Antibody mutations against a staphylococcal helix-turn-helix protein

How can an antibody hold a helical surface rich in arginine and other polar side chains? Such groups are comfortable in water, so a binder that covers them must make up for the water it displaces. The target posing this problem is a helix-turn-helix type 11 domain-containing protein from Staphylococcus, possibly just one domain of it. All structures and binding effects here are predicted by computation rather than measured.

Target sequence: MNQPYRLLSIYTDLILGREVNKVYVANEWGVSCRTIQRDIAHIRNYMHESEEWHILDNPVIYDHETDSYYLNNDITENRNYYFDHAIKMIMKNKND

Starting antibody variable domains: VH: QVQLVQSGAEVKKPGASVKVSCKASGYTFTKSSSHWVRQAPGQRLEWMGDIDPNIGETGYNQKFKGRVTITRDTSASTAYMELSSLRSEDTAVYYCARDYMTYLESWGQGTLVTVSS VL: DIVMTQSPLSLPVTPGEPASISCRSRQSSLYSDDIDDLAWYLQKPGQSPQLLIYKISNRASGVPDRFSGSGSGTDFTLKISRVEAEDVGVYYCFQDYELPLTFGGGTKLEIK

Numbering runs sequentially along each chain instead of following an antibody convention. Each trial modifies the best design so far and is compared with it.

Would you keep or drop a variant with light-chain L30M and D96S? Either way; predicted binding hardly shifts. Position 30 trades a backbone hydrogen bond to target N58 for packing against target H48. The serine gives up a salt bridge to target R34, but its backbone bonds to both R34 and Q37. Light-chain D33 picks up target N58, so gains and losses may cancel. The starting design stays.

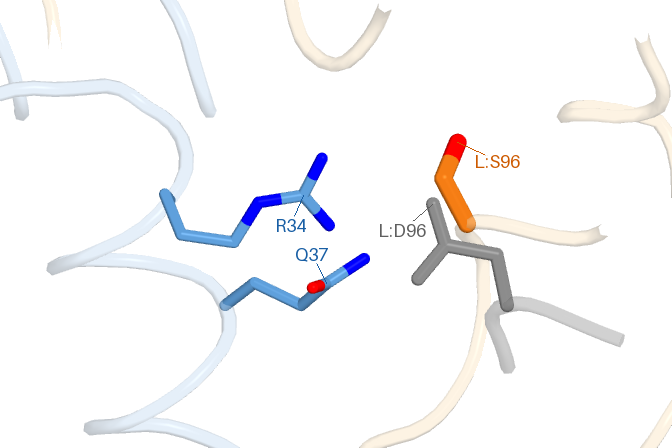
Light-chain D96S beside target R34 and Q37, with the old side chain gray, the new one orange and target residues blue. The close-ups each come from a single predicted structure, whose polar contacts are dashed; the discussion ignores those that don't recur across predictions.

What do heavy-chain I55V and light-chain D37I do to complex formation? It is predicted to be favoured, and both mutations carry forward. The smaller valine still rests against target V31, while the isoleucine only grazes target Q37, replacing an aspartate with no steady partner. These contacts explain little. The benefit may lie nearby, where light-chain L30 gains packing with target H48 and light-chain D33 bonds to target N58.

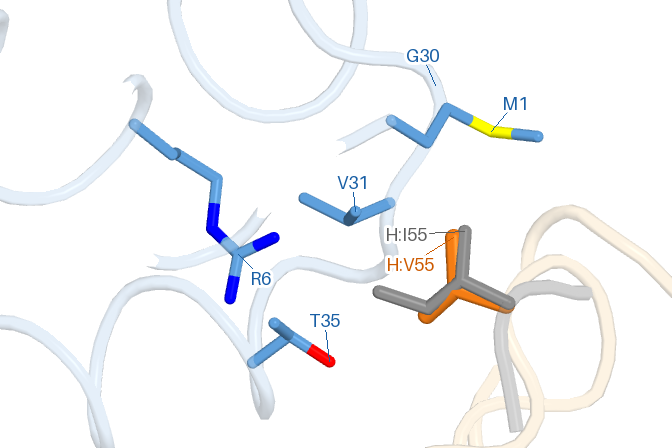
Heavy-chain I55V with target G30, V31 and T35.

Will heavy-chain V55F and light-chain Y31F let the binder engage the target more strongly? No, less strongly in the prediction. Heavy-chain F55 covers target G30 as well as V31. Light-chain F31 lies against target R44, N45 and H48, but lacks the hydroxyl and loses tyrosine's bond to the R44 backbone. The new packing may not repay that loss, and both mutations are dropped.

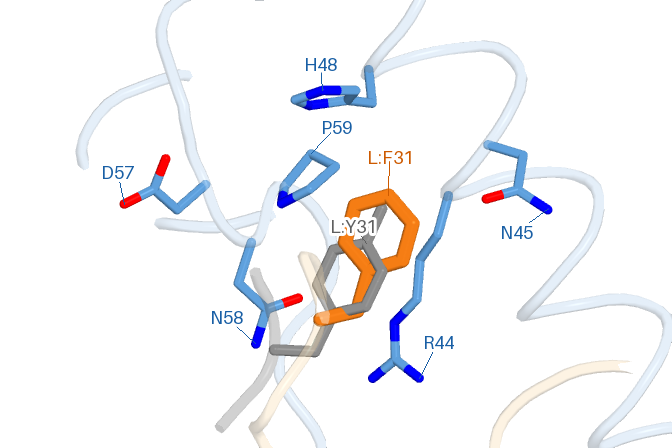
Light-chain Y31F with target R44, N45, H48 and N58.

Is a variant with heavy-chain D50V and T58S worth keeping? Drop it; predicted binding suffers greatly. Heavy-chain D50 forms a salt bridge with target R38, which heavy-chain T58 only brushes. The variant cannot be placed reliably on the target, so its contacts are unknown. Removing the arginine's negative partner is the likelier cause, though the two mutations are not separated.

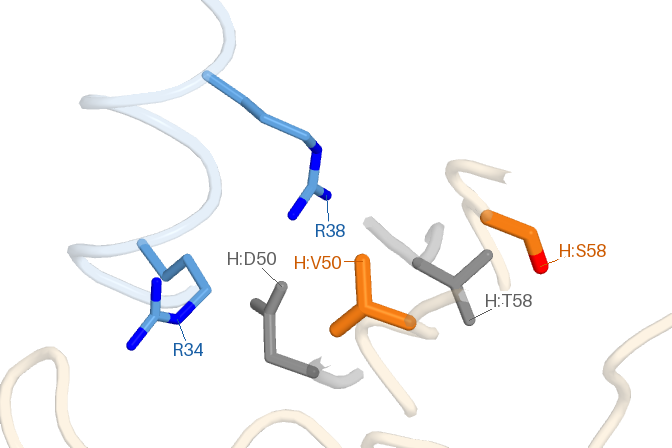
Heavy-chain D50V and T58S with target R34 and R38.

How does complex formation respond to light-chain D33Q and Y97S? It is predicted to be favoured, and both mutations join the best design so far. Position 33 exchanges a hydrogen bond to target N58 for bonding and packing with target R44. Position 97, previously without a steady contact, now skims target Q37, A41 and R44. Light-chain S32 and D34 gain backbone hydrogen bonds to target N58, suggesting a better-seated loop, although light-chain D34 loses its salt bridge to target R44.

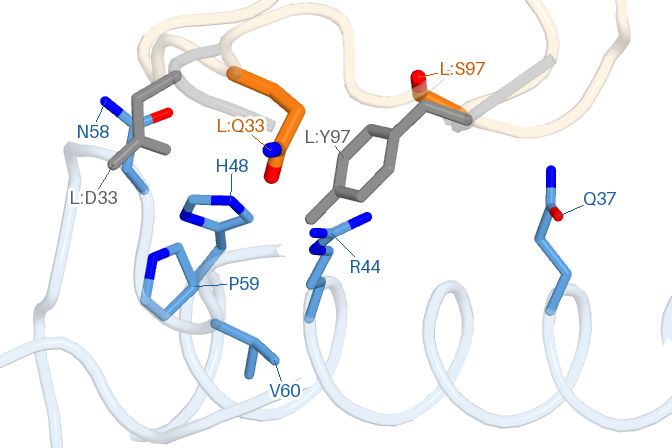
Light-chain D33Q and Y97S with target Q37, R44 and N58, the old binder laid onto the new pose.

Will light-chain I37D and D96S strengthen engagement? Yes, binding is predicted to be stronger, and both are kept. Restoring aspartate at position 37 replaces packing on target Y62 with glancing contacts to target K22, Y62 and H64. Light-chain S96 keeps a hydrogen bond to target Q37 but surrenders the salt bridge to target R34. That arginine also loses its bridge to heavy-chain D99, pairing instead with heavy-chain D50 and resting against light-chain L101. This arrangement may suit it better.

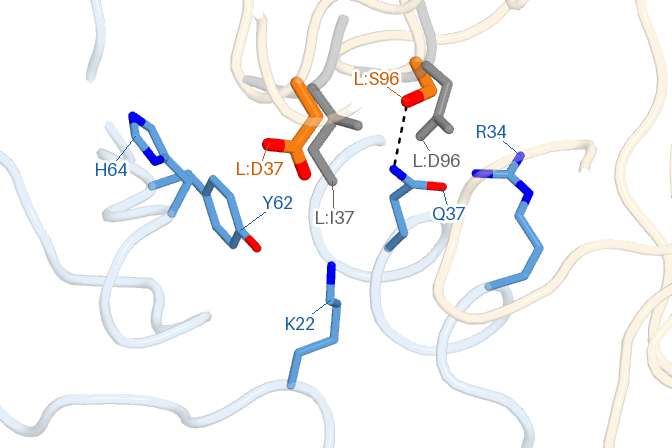
Light-chain I37D and D96S with target K22, R34, Q37 and Y62.

Would you keep heavy-chain S33V and D99L or drop them? Drop them; computed binding falls sharply. Beforehand, heavy-chain S33 hydrogen-bonds to target S32, and both positions lie against target R34. Afterwards, no dependable binding geometry emerges. Valine and leucine side chains cannot hydrogen-bond, so they plausibly make poor surroundings for a serine and a charged arginine.

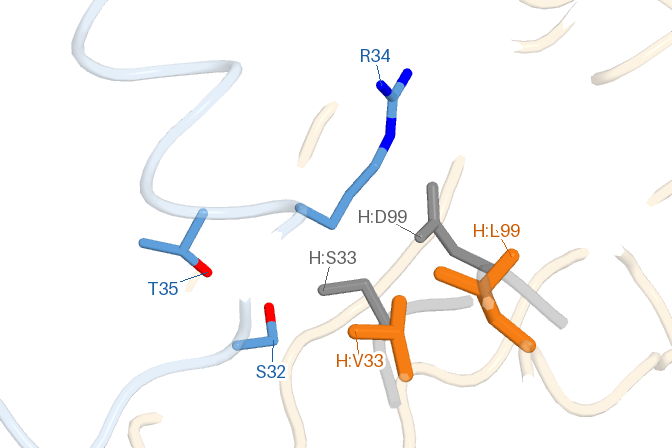
Heavy-chain S33V and D99L with target S32, R34 and T35.

What would you predict for complex formation with light-chain S32R and L99D? It is expected to be essentially unaffected, and neither mutation is adopted. Position 32 holds target D57 and N58 through its backbone, which arginine can do as well as serine. Position 99 exchanges packing on target A41 and H42 for a salt bridge to target R34. Hydrogen bonds lost elsewhere, to target N58 and H48, may offset the new charge pair.

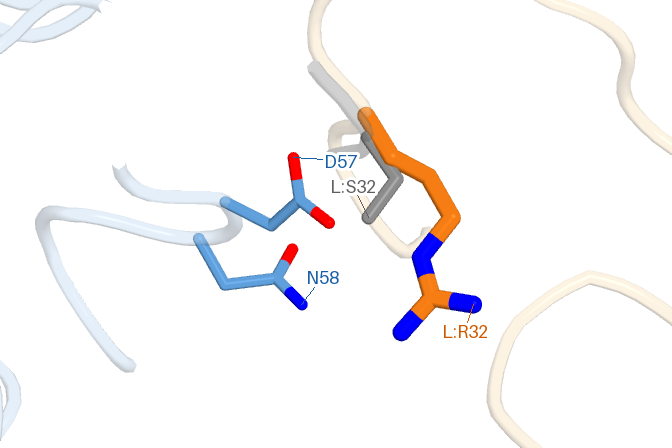
Light-chain S32R with target D57 and N58.

Do heavy-chain N54L and D99E give a firmer hold on the target? No, the modelled hold is far weaker, so both are dropped. Leucine loses asparagine's hydrogen bond to the backbone of target G30. The longer glutamate forms a salt bridge with target R34, but the binder shifts, and heavy-chain S33, H35 and D50 stop packing against that arginine. The added bridge apparently cannot compensate for the disturbed fit.

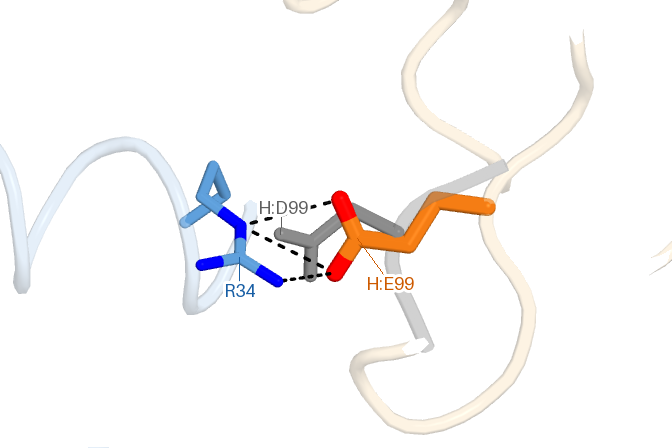
Heavy-chain D99E with target R34.

Should heavy-chain D52I and light-chain Y31R stay or go? They go; predicted binding suffers badly. Heavy-chain D52 touches target V31 and hydrogen-bonds to target T35 and to both the backbone and side chain of target S32. Isoleucine merely leans on T35. Light-chain R31 retains contact with target H48 and adds target D57, so the lost heavy-chain hydrogen bonds look the more probable cause.

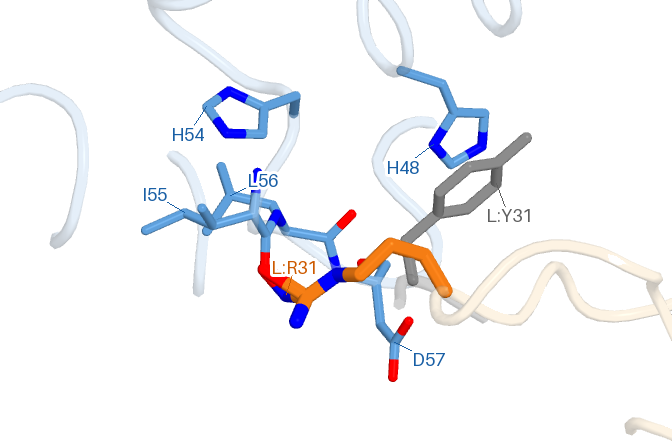
Light-chain Y31R with target H48 and D57.

How do light-chain D34L and D37W affect complex formation? It is predicted to be disfavoured, and neither is retained. Leucine still touches target N58 but loses aspartate's hydrogen bonds to it. Tryptophan turns glancing contacts into packing against target K22, Q37 and Y62. Meanwhile, heavy-chain T102 loses its bond to target K22, and light-chain S32 its backbone pairing with target N58. Bulk seems a poor substitute for these polar links.

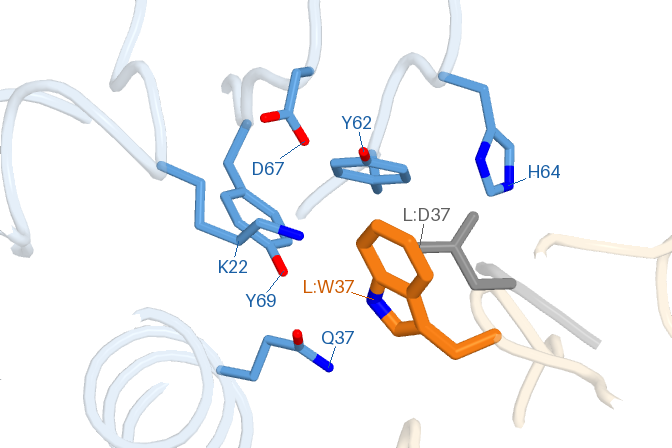
Light-chain D37W with target K22, Q37 and Y62.

Will heavy-chain S33G and light-chain D36S make the binder engage more strongly? No, it is predicted to engage far less strongly, and the pair is discarded. Glycine has no side chain to bond with target S32 or support target R34. Light-chain S36 touches target H64, giving up aspartate's salt bridge to target R44 and its packing on target Y62. Either loss could account for the decline.

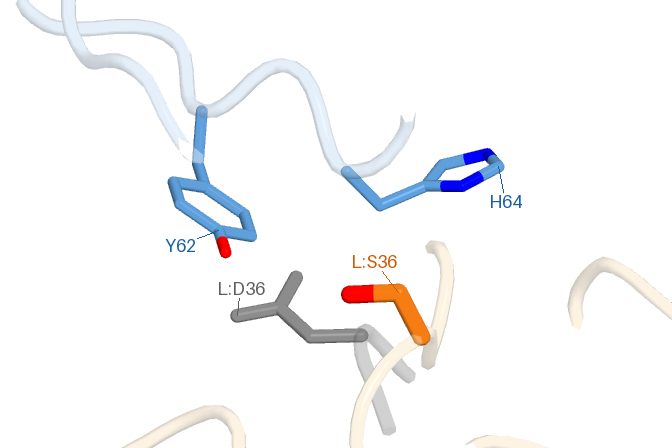
Light-chain D36S with target Y62 and H64, the old binder laid onto the new pose.

Would you carry heavy-chain E57S and G59E forward? Drop them; predicted binding suffers. Heavy-chain E57 lies against target Q3 and forms a salt bridge with target R6, whereas serine hydrogen-bonds to target R38. The new glutamate at position 59 touches R38 and bonds to target H42. Net charge is unchanged, but R6 loses its partner, suggesting that the placement of an acid matters.

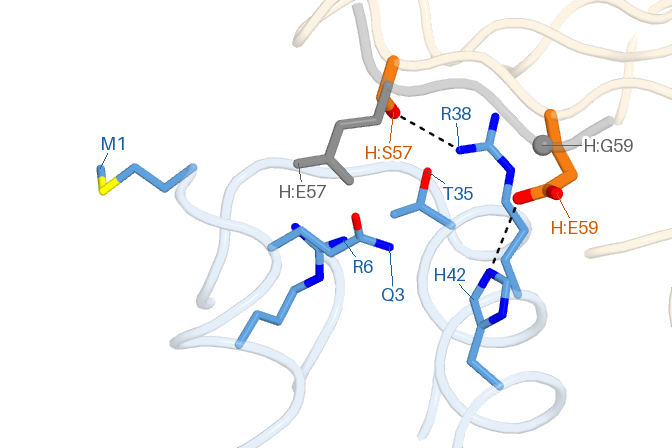
Heavy-chain E57S and G59E with target Q3, R6, R38 and H42.

What happens to complex formation with heavy-chain S33D and light-chain S97D? It is predicted to be strongly disfavoured, so neither stays. Heavy-chain D33 retains serine's contacts and adds a salt bridge to target R38, while the backbone bond of light-chain position 97 moves from target R44 to Q37. These contacts alone do not explain the fall. Heavy-chain D50 loses target R34, however, perhaps because another acid crowds an already negative patch.

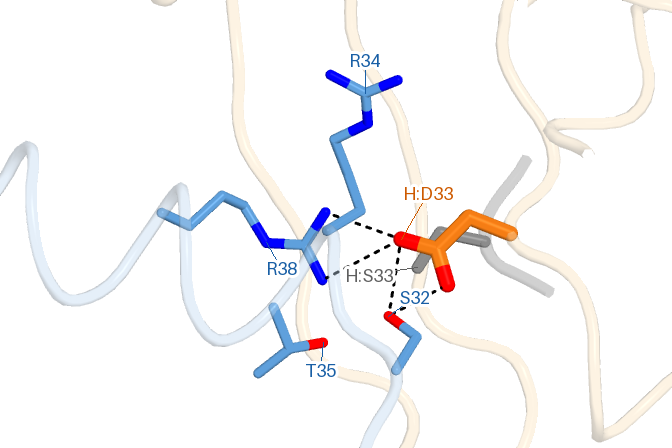
Heavy-chain S33D with target S32, R34, T35 and R38.

Can heavy-chain S33T and light-chain Y31E tighten engagement? No, computed binding weakens, and both are set aside. Threonine preserves serine's contacts with target S32 and R34. Glutamate keeps tyrosine's contact with target H48 and reaches target H54 and the backbone of target I55. The cost may be indirect, since target R34 switches from heavy-chain D50 to D99 and heavy-chain T102 loses its bond to target K22.

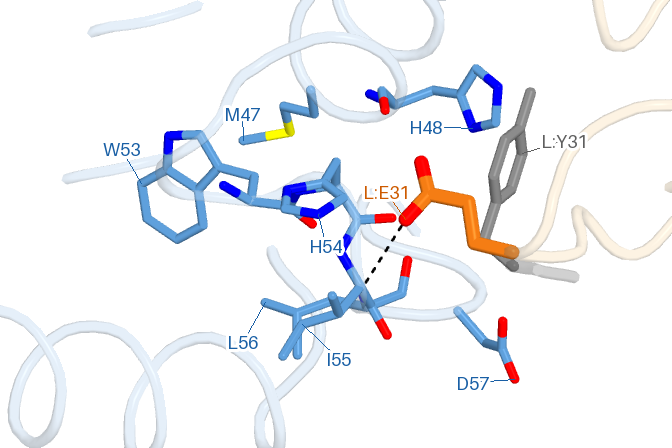
Light-chain Y31E with target H48, H54 and I55.

Would you keep or drop heavy-chain D52F with light-chain S32R? Drop them; expected binding is much poorer. Phenylalanine lies against target V31 and S32 but cannot reproduce aspartate's hydrogen bonds to target S32 and T35. Light-chain R32 preserves the backbone bonds to target D57 and N58. Because S32R is tolerated in its earlier pairing, suspicion falls mainly on D52F.

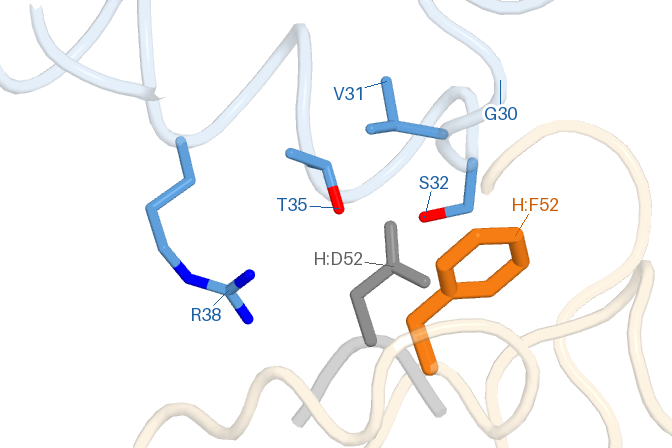
Heavy-chain D52F with target V31, S32 and T35.

What effect do light-chain S96R and L99Q have on complex formation? They are predicted to leave it about the same, so the best design so far stands. Arginine keeps a hydrogen bond to target Q37 and adds packing there, but brings positive charge near target R34. Glutamine trades contact with target A41 and H42 for a hydrogen bond to R34. These changes may roughly balance.

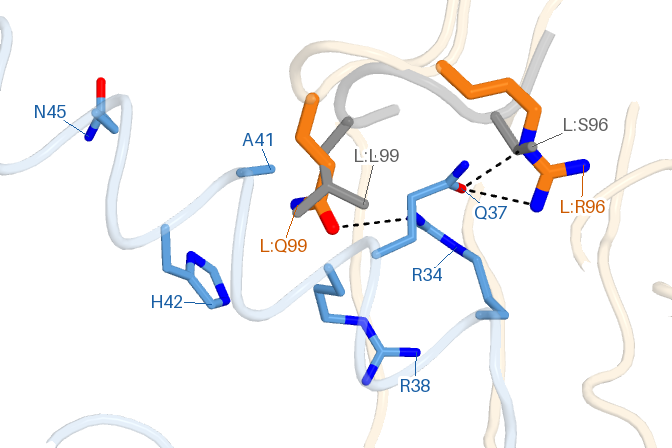
Light-chain S96R and L99Q with target R34, Q37, A41 and H42.

The best design overall comes from the sixth trial and is predicted to bind far better than the start. It carries heavy-chain I55V and light-chain D33Q, D96S and Y97S, with light-chain position 37 back at its original aspartate.

Final sequence: VH: QVQLVQSGAEVKKPGASVKVSCKASGYTFTKSSSHWVRQAPGQRLEWMGDIDPNVGETGYNQKFKGRVTITRDTSASTAYMELSSLRSEDTAVYYCARDYMTYLESWGQGTLVTVSS VL: DIVMTQSPLSLPVTPGEPASISCRSRQSSLYSQDIDDLAWYLQKPGQSPQLLIYKISNRASGVPDRFSGSGSGTDFTLKISRVEAEDVGVYYCFQSSELPLTFGGGTKLEIK

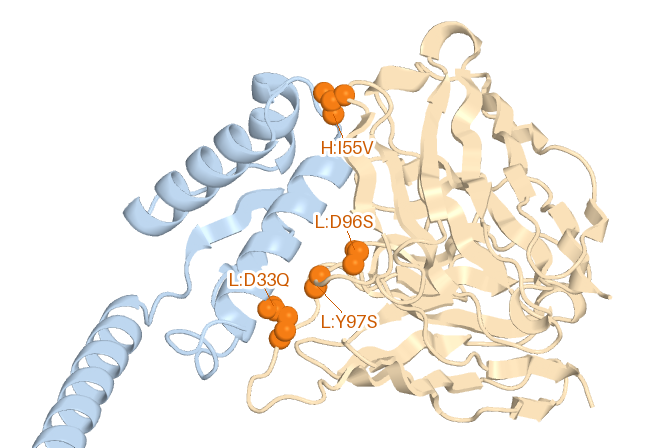
The final complex, with the target pale blue, the binder pale orange and side chains that differ from the start as orange spheres.

What does this target want from a binder? The predictions favour precisely placed acids and hydrogen-bonding groups, although paired mutations make each position's role an inference. On the heavy chain, they favour aspartate at 50 for target R34 and R38, aspartate at 52 for target S32 and T35, and glutamate at 57 for target R6. Heavy-chain S33 and N54 supply compact polar contacts to target S32 and G30, while heavy-chain V55 offers a modest hydrophobic surface to target V31.

On the light chain, the favoured arrangement has Y31 against target H48, positions 32 to 34 hydrogen-bonded to target N58, D36 paired with target R44, and serines at 96 and 97. Light-chain positions 32, 96 and 99 appear to tolerate quite different side chains. The predictions argue against replacing polar anchors with hydrophobic groups, altering heavy-chain S33 or D99, and adding a salt bridge at the expense of the existing fit around target R34.